# Nanobody mutations against a peptidase A2 domain-containing protein

## The starting design

The target was a peptidase A2 domain-containing protein from the bacterial candidate phyla. All structures and outcomes described here were computed, and none was measured.

Target sequence: MNFPYFKIPALDPNRKWISRPVIPIRIYGPIDNIAIDALIDSGADISLFNLEIGKRLGLDFSDSQIENFLGIGGDGIAAYIYEIEVKILGMPNSIKIKAGFADSPNVIAILGQEDFFDAYRIKFEKYRNIIEINPVSRR

Starting nanobody sequence: QVQLVESGGGLVQAGGSLRLSCAASGSISRIYMYGWYRQAPGKQRELVAAIFIRRGTYYADSVKGRFTLSRDNAKNTVYLQMNSLKPEDTAVYYCNVETRYDYWGQGTQVTVSS

The two are predicted to dock like this:
Amino acid sequence: MNFPYFKIPALDPNRKWISRPVIPIRIYGPIDNIAIDALIDSGADISLFNLEIGKRLGLDFSDSQIENFLGIGGDGIAAYIYEIEVKILGMPNSIKIKAGFADSPNVIAILGQEDFFDAYRIKFEKYRNIIEINPVSRR
Amino acid sequence: QVQLVESGGGLVQAGGSLRLSCAASGSISRIYMYGWYRQAPGKQRELVAAIFIRRGTYYADSVKGRFTLSRDNAKNTVYLQMNSLKPEDTAVYYCNVETRYDYWGQGTQVTVSS
């Protein structure tokens, strides 16, 4: 499936828009499901979400595994690990991903290498305003 | 909390045109996507066309150049103009609005006779 890039207002007054590889997804938890915008980040080892998203989904963090992940610049981010279900809006199927939930103001929603990049073939053609996302056939 | 009112389905001869409408009303939060899906008997539901908010419009390859999706922002209404209709376009067409939650219309039958 071909997704257009997400357009945000440019900081440069001579440009109206910049484009980012942000796609709309739905995340499913025990008590709720919500739509959010998530950055496709090939530089992230796992998917990371803000902890408030996890709380809204009804995830119980009292028994969760905590792991530390290296961020940009080498700083670690402590995150609670959960397996969650994610669906890309407009695509027919969901996938299960292992994701971290971090209490960090700089973490909102990113889709990383583990599980997500394993489940989808992703092609970035920014000059055409296209992100092509297709499920891999072996799943 | 959100209600979808679909209209414009029916029977049409091959090569004809139809215009589907979907009006969203109620307590409408941030919209992520307007979509039209279709499902033919014995087939899986497929996305036909979508407006991804702050991104642009998607068309399935089977309808590119024949179908046009548009919206009226003031009325929270989307239109699917279907031209050059073929028998293989015969299906139940469903309006979808993705907000914080997903909403679906009840479907409208489109039948294209040869």

Numbering runs sequentially along each chain, without an antibody scheme, and residues belong to the nanobody unless assigned to the target.

All three binding loops met the target. In CDR1, Arg30 formed a salt bridge with target Asp37, Tyr32 lay against target Ala35, Ile36 and Asp37, and Met33 rested on the target's Leu89–Gly90 loop. In CDR2, Phe52 covered target Met1, Phe3 and Pro24, while Arg55 also paired with target Asp37. CDR3 gathered around target Arg26, which formed a salt bridge with Glu98.

Each step mutated the current lead, the best design so far, and was compared with it.

## Step 1: Thr99Asp

Thr99Asp improved predicted binding and became the current lead. The backbone of this CDR3 residue kept its hydrogen bond to target Arg26, while Arg100 lost its packing on target Ile34 and its backbone bond with target Ala35. These contacts did not explain the gain.

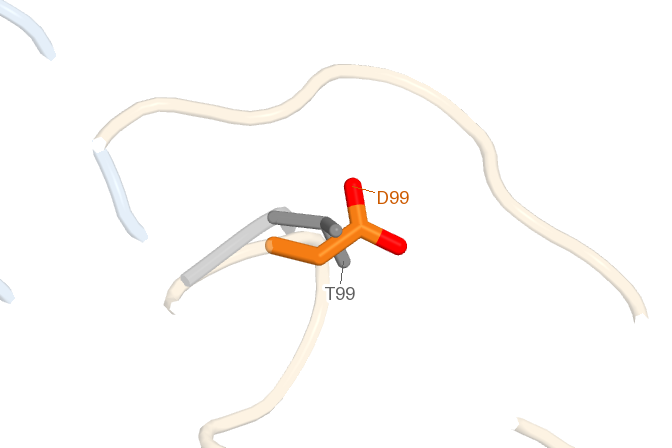
Thr99Asp is shown with the old side chain gray and the new one orange; target residues, blue in these close-ups, are too distant to appear. These views use one predicted model apiece and draw its polar contacts as dashes; the text goes by what most predictions agree on, which may be fewer bonds.

## Step 2: Tyr32Phe and Asp99Glu

Tyr32Phe with Asp99Glu left predicted binding essentially unchanged, so the current lead stayed. Phenylalanine preserved the packing but lost tyrosine's hydrogen bond to the backbone of target Ala35, suggesting that this bond was dispensable. Glu99 made the same backbone contact as aspartate.

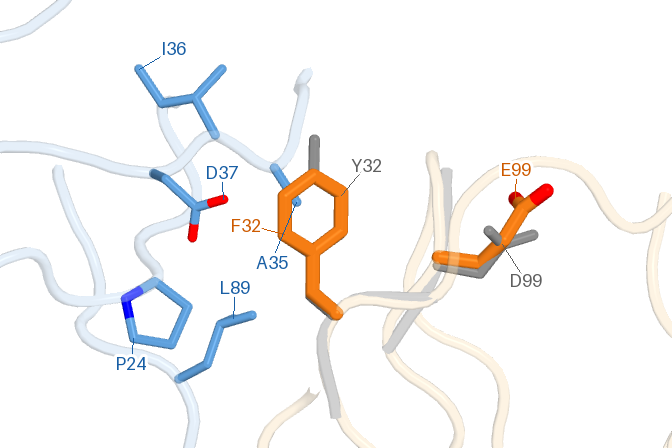
Tyr32Phe and Asp99Glu are shown with target Pro24, Ala35, Ile36, Asp37 and Leu89.

## Step 3: Tyr32Trp, Arg100Asp and Asp102Glu

Together, Tyr32Trp, Arg100Asp and Asp102Glu came out ahead in the prediction, and all were carried forward. Tryptophan gave up the bond to target Ala35, but its larger ring reached nonpolar target Pro24 and Leu89. Where Asp102 had only grazed target Arg26, the longer glutamate packed against it, hydrogen-bonded to target Tyr28 and paired with target Lys87, as Glu98 now also did.

Salt bridges from position 100 to target Asp32 and from Arg30 to target Asp37 disappeared. The new contacts plausibly outweighed these losses, though no single mutation could be credited.

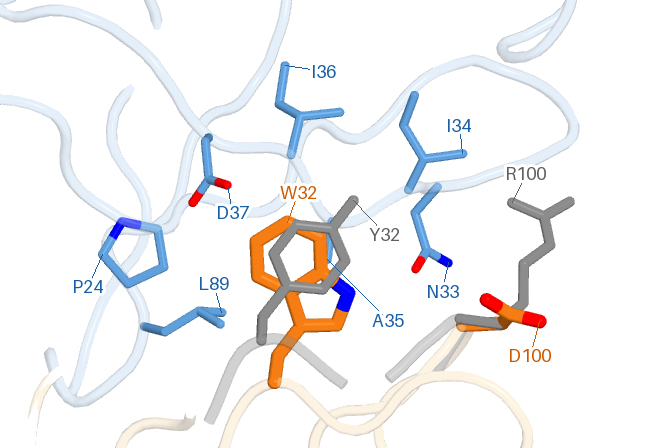
Tyr32Trp and Arg100Asp are shown with target Pro24, Asn33 through Asp37, and Leu89.

## Step 4: Met33Trp, Asp99Ile and Asp100Glu

Met33Trp, Asp99Ile and Asp100Glu sharply reduced predicted binding and were discarded. The variant could not be placed reliably on the target. Tryptophan might have been too bulky for methionine's place against target Leu89 and Gly90, but either CDR3 mutation could have contributed.

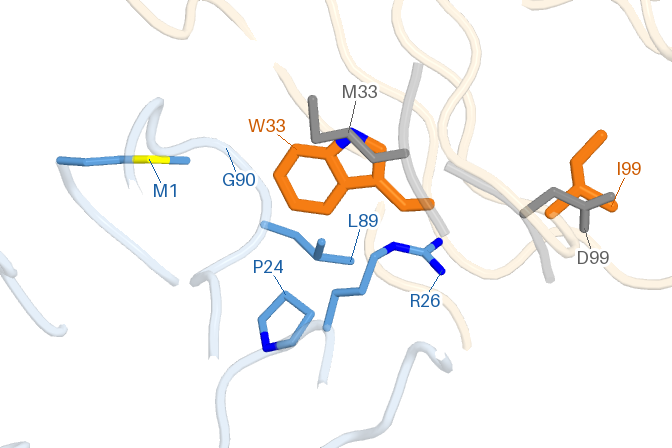
Met33Trp and Asp99Ile are shown with target Met1, Pro24, Arg26, Leu89 and Gly90.

## Step 5: Met33Asn

Met33Asn alone fell far behind the current lead in the prediction. The shorter, polar asparagine left target Gly90 and scarcely reached target Leu89. Elsewhere, Tyr101 lost its hydrogen bond to target Asp32, and Glu102 its packing on target Tyr28. Methionine's flexible, nonpolar chain apparently suited this loop and helped seat the wider interface.

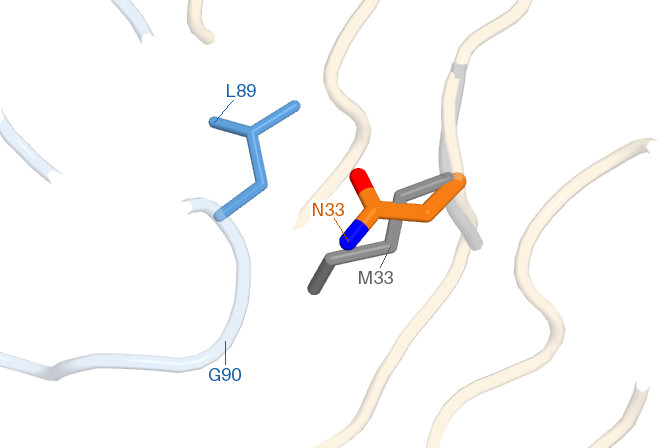
Met33Asn is shown with target Leu89 and Gly90.

## Step 6: Trp32Phe and Tyr101Asp

Predicted binding was reduced by Trp32Phe with Tyr101Asp, and neither was kept. The smaller ring no longer reached target Leu89, while Asp101 lost tyrosine's contacts with target Asp32. Despite some gains elsewhere, the Glu98 salt bridge to target Lys87 and the Glu102 bond to target Tyr28 also vanished. Either mutation could have been responsible.

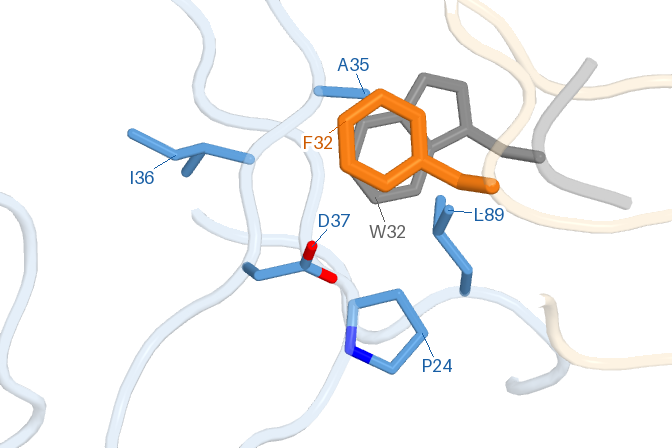
Trp32Phe is shown with target Pro24, Ala35, Ile36, Asp37 and Leu89.

## Step 7: Arg30Asn and Asp99Ala

With Arg30Asn and Asp99Ala, predicted binding improved, making this the current lead. Neither residue at position 30 touched the target consistently, Ala99 retained the backbone bond to target Arg26, and Tyr101 lost its bond to target Asp32. The contacts left the gain unexplained, but position 99 evidently needed no charge.

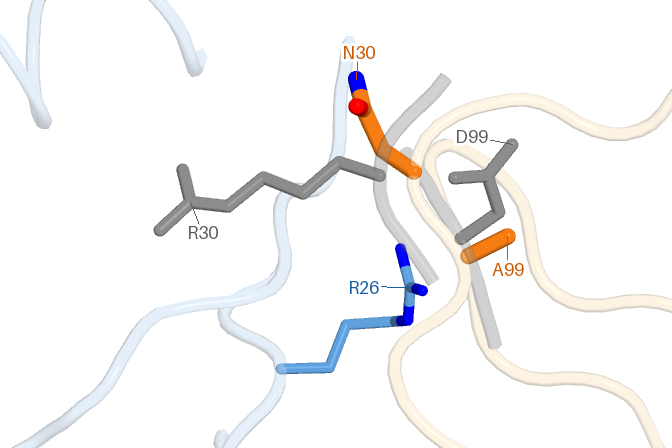
Asp99Ala and Arg30Asn are shown with target Arg26.

## Step 8: Thr57Ile, Tyr58Asp and Asp100Asn

The combination of Thr57Ile, Tyr58Asp and Asp100Asn came out behind in the prediction and was dropped. Position 57 still lacked steady contact, and Asn100 kept the backbone bond to target Arg26. Asp58 still touched target Met1 and added a hydrogen bond to the backbone of target Asn2. A carboxylate may suit methionine less well than an aromatic ring does, though the cause was not isolated.

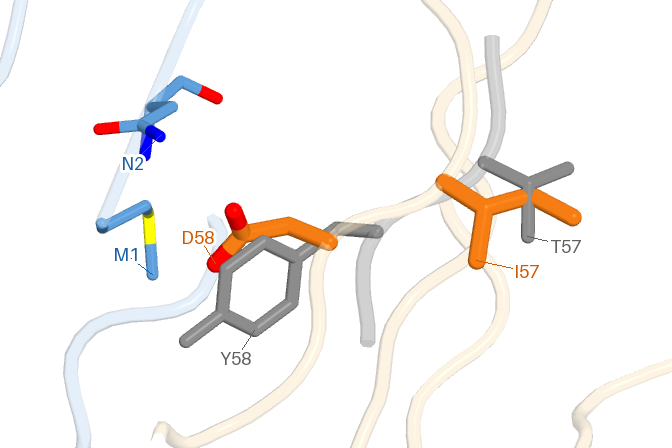
Tyr58Asp and Thr57Ile are shown with target Met1 and Asn2.

## Step 9: Ser29Phe and Phe52Tyr

Ser29Phe and Phe52Tyr made no appreciable difference to predicted binding and were not adopted. Position 29 in CDR1 made no lasting contact with either side chain. Tyr52 preserved phenylalanine's packing and added a hydrogen bond to the backbone of target Leu89, perhaps only repaying the cost of taking its hydroxyl out of water.

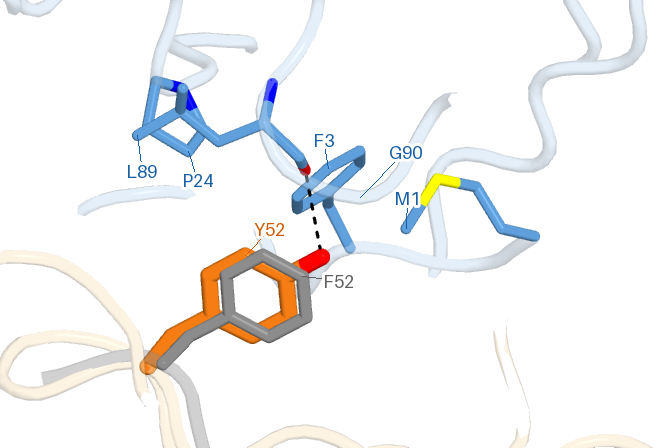
Phe52Tyr is shown with target Met1, Phe3, Pro24, Leu89 and Gly90.

## Step 10: Phe52Trp

Phe52Trp reduced predicted binding, so phenylalanine stayed. Tryptophan also hydrogen-bonded to the backbone of target Leu89, but lost the packing on target Pro24 that both smaller rings had made. Fit to this nonpolar patch seemed to matter more than an extra bond.

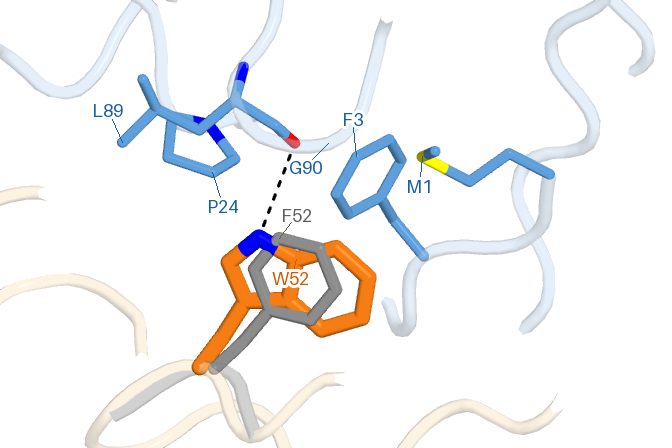
Phe52Trp is shown with target Met1, Phe3, Pro24, Leu89 and Gly90.

## Step 11: Tyr34Met and Tyr101Leu

After Tyr34Met and Tyr101Leu, predicted binding was about the same, and the current lead stood. Position 34 had no stable target contact before or after, and Leu101, like tyrosine, merely brushed target Arg26. Framework residues Tyr37 and Arg45 gained contacts with target Met91 and Pro92, respectively, without evident benefit.

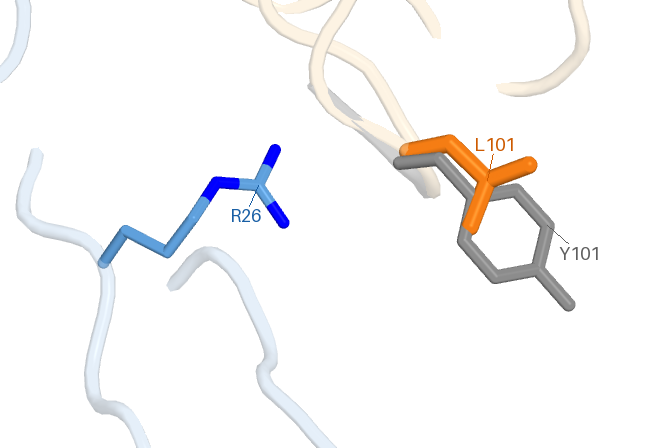
Tyr101Leu is shown with target Arg26.

## Step 12: Trp32Tyr, Ala99Glu and Glu102Leu

Trp32Tyr, Ala99Glu and Glu102Leu greatly reduced predicted binding and were set aside. Tyr32 regained its bond to target Ala35 but surrendered target Pro24 and Leu89. Leucine, having no polar group, lost the bonds to target Tyr28 and Lys87. Glu99 kept the usual backbone contact, so positions 32 and 102 were the likelier causes.

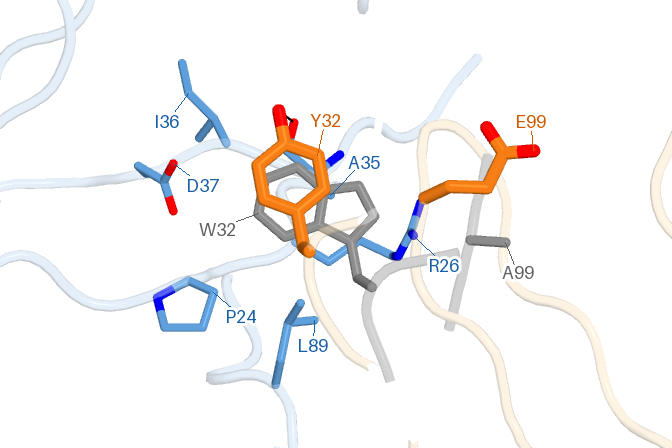
Trp32Tyr and Ala99Glu are shown with target Pro24, Arg26, Ala35, Ile36, Asp37 and Leu89.

## Step 13: Trp32Met, Phe52Tyr and Glu102Leu

A variant carrying Trp32Met, Phe52Tyr and Glu102Leu came out far behind in the prediction and was rejected. Neither Met32 nor Tyr52 packed on target Leu89, although tyrosine bonded to its backbone. Both salt bridges to target Lys87, from positions 98 and 102, were lost. Since Tyr52 had been tolerated in step 9, the other mutations were more suspect.

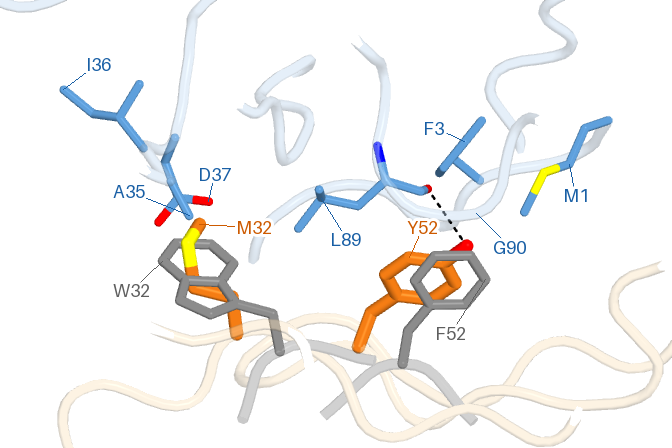
Trp32Met and Phe52Tyr are shown with target Met1, Phe3, Ala35, Ile36, Asp37, Leu89 and Gly90.

## Step 14: Phe52Asp and Glu98Leu

Predicted binding dropped steeply with Phe52Asp and Glu98Leu, and neither was retained. No dependable binding arrangement emerged. The pair replaced a ring facing nonpolar residues with a charge and removed the acid serving target Arg26 and Lys87; either mismatch might have sufficed.

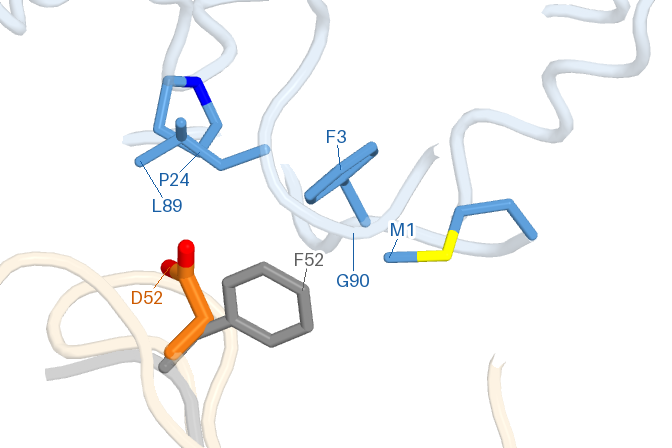
Phe52Asp is shown on the current lead's pose with target Met1, Phe3, Pro24, Leu89 and Gly90.

## Step 15: Phe52Pro, Tyr58Glu and Glu102Gln

Phe52Pro, Tyr58Glu and Glu102Gln left predicted binding much reduced, and the current lead remained. The variant's position on the target was too uncertain to assign contacts. It lacked both aromatic rings that had covered target Met1 and one charge that had paired with target Lys87. Proline might also have distorted CDR2.

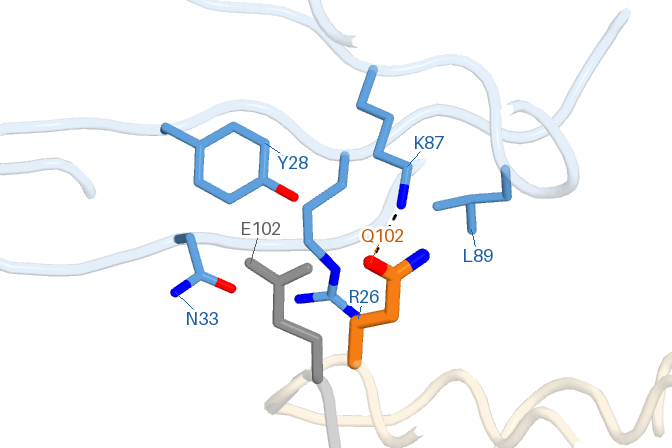
Glu102Gln is shown with target Arg26, Tyr28, Asn33, Lys87 and Leu89.

## Step 16: Asp100Glu and Tyr101Asn

Asp100Glu and Tyr101Asn finished roughly level with the current lead in the prediction and were not carried forward. Glu100 kept the backbone bond to target Arg26, which Asn101 touched as lightly as tyrosine had. Arg45 gained packing on target Pro92. Neither mutated side chain appeared central to the interface.

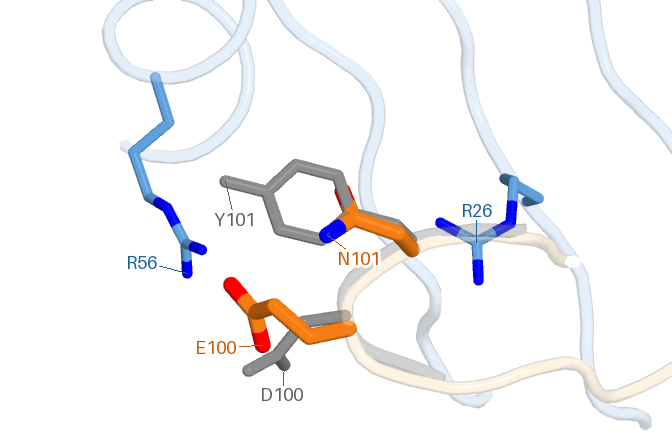
Asp100Glu and Tyr101Asn are shown with target Arg26 and Arg56.

## The final design and what the target wants

The best design came from step 7 and carried Arg30Asn, Tyr32Trp, Thr99Ala, Arg100Asp and Asp102Glu. Its interface was modelled with confidence, and its predicted binding was greatly improved over the start.

Final nanobody sequence: QVQLVESGGGLVQAGGSLRLSCAASGSISNIWMYGWYRQAPGKQRELVAAIFIRRGTYYADSVKGRFTLSRDNAKNTVYLQMNSLKPEDTAVYYCNVEADYEYWGQGTQVTVSS

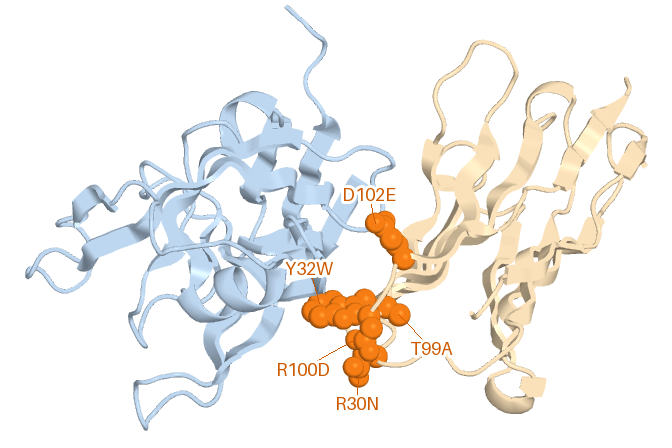
The final complex is shown with the target pale blue, the nanobody pale orange and side chains differing from the start as orange spheres.

The predictions favored close nonpolar packing around target Pro24 and Leu89: tryptophan at 32, methionine at 33, and phenylalanine or tyrosine at 52. Beside this patch, they favored glutamates at 98 and 102, facing target Arg26 and Lys87. Only positions 33 and 52 of these were tested alone. Tyr58 covered target Met1, while Arg55 and framework residues Tyr37 and Leu47 made further contacts but were never varied.

Positions 99 and 100 bonded through their backbones and, like 101, accepted several side chains. The predictions argued against asparagine at 33, tryptophan at 52, and combinations that shrank Trp32 or removed either glutamate's charge. An added hydrogen bond did not make up for lost packing.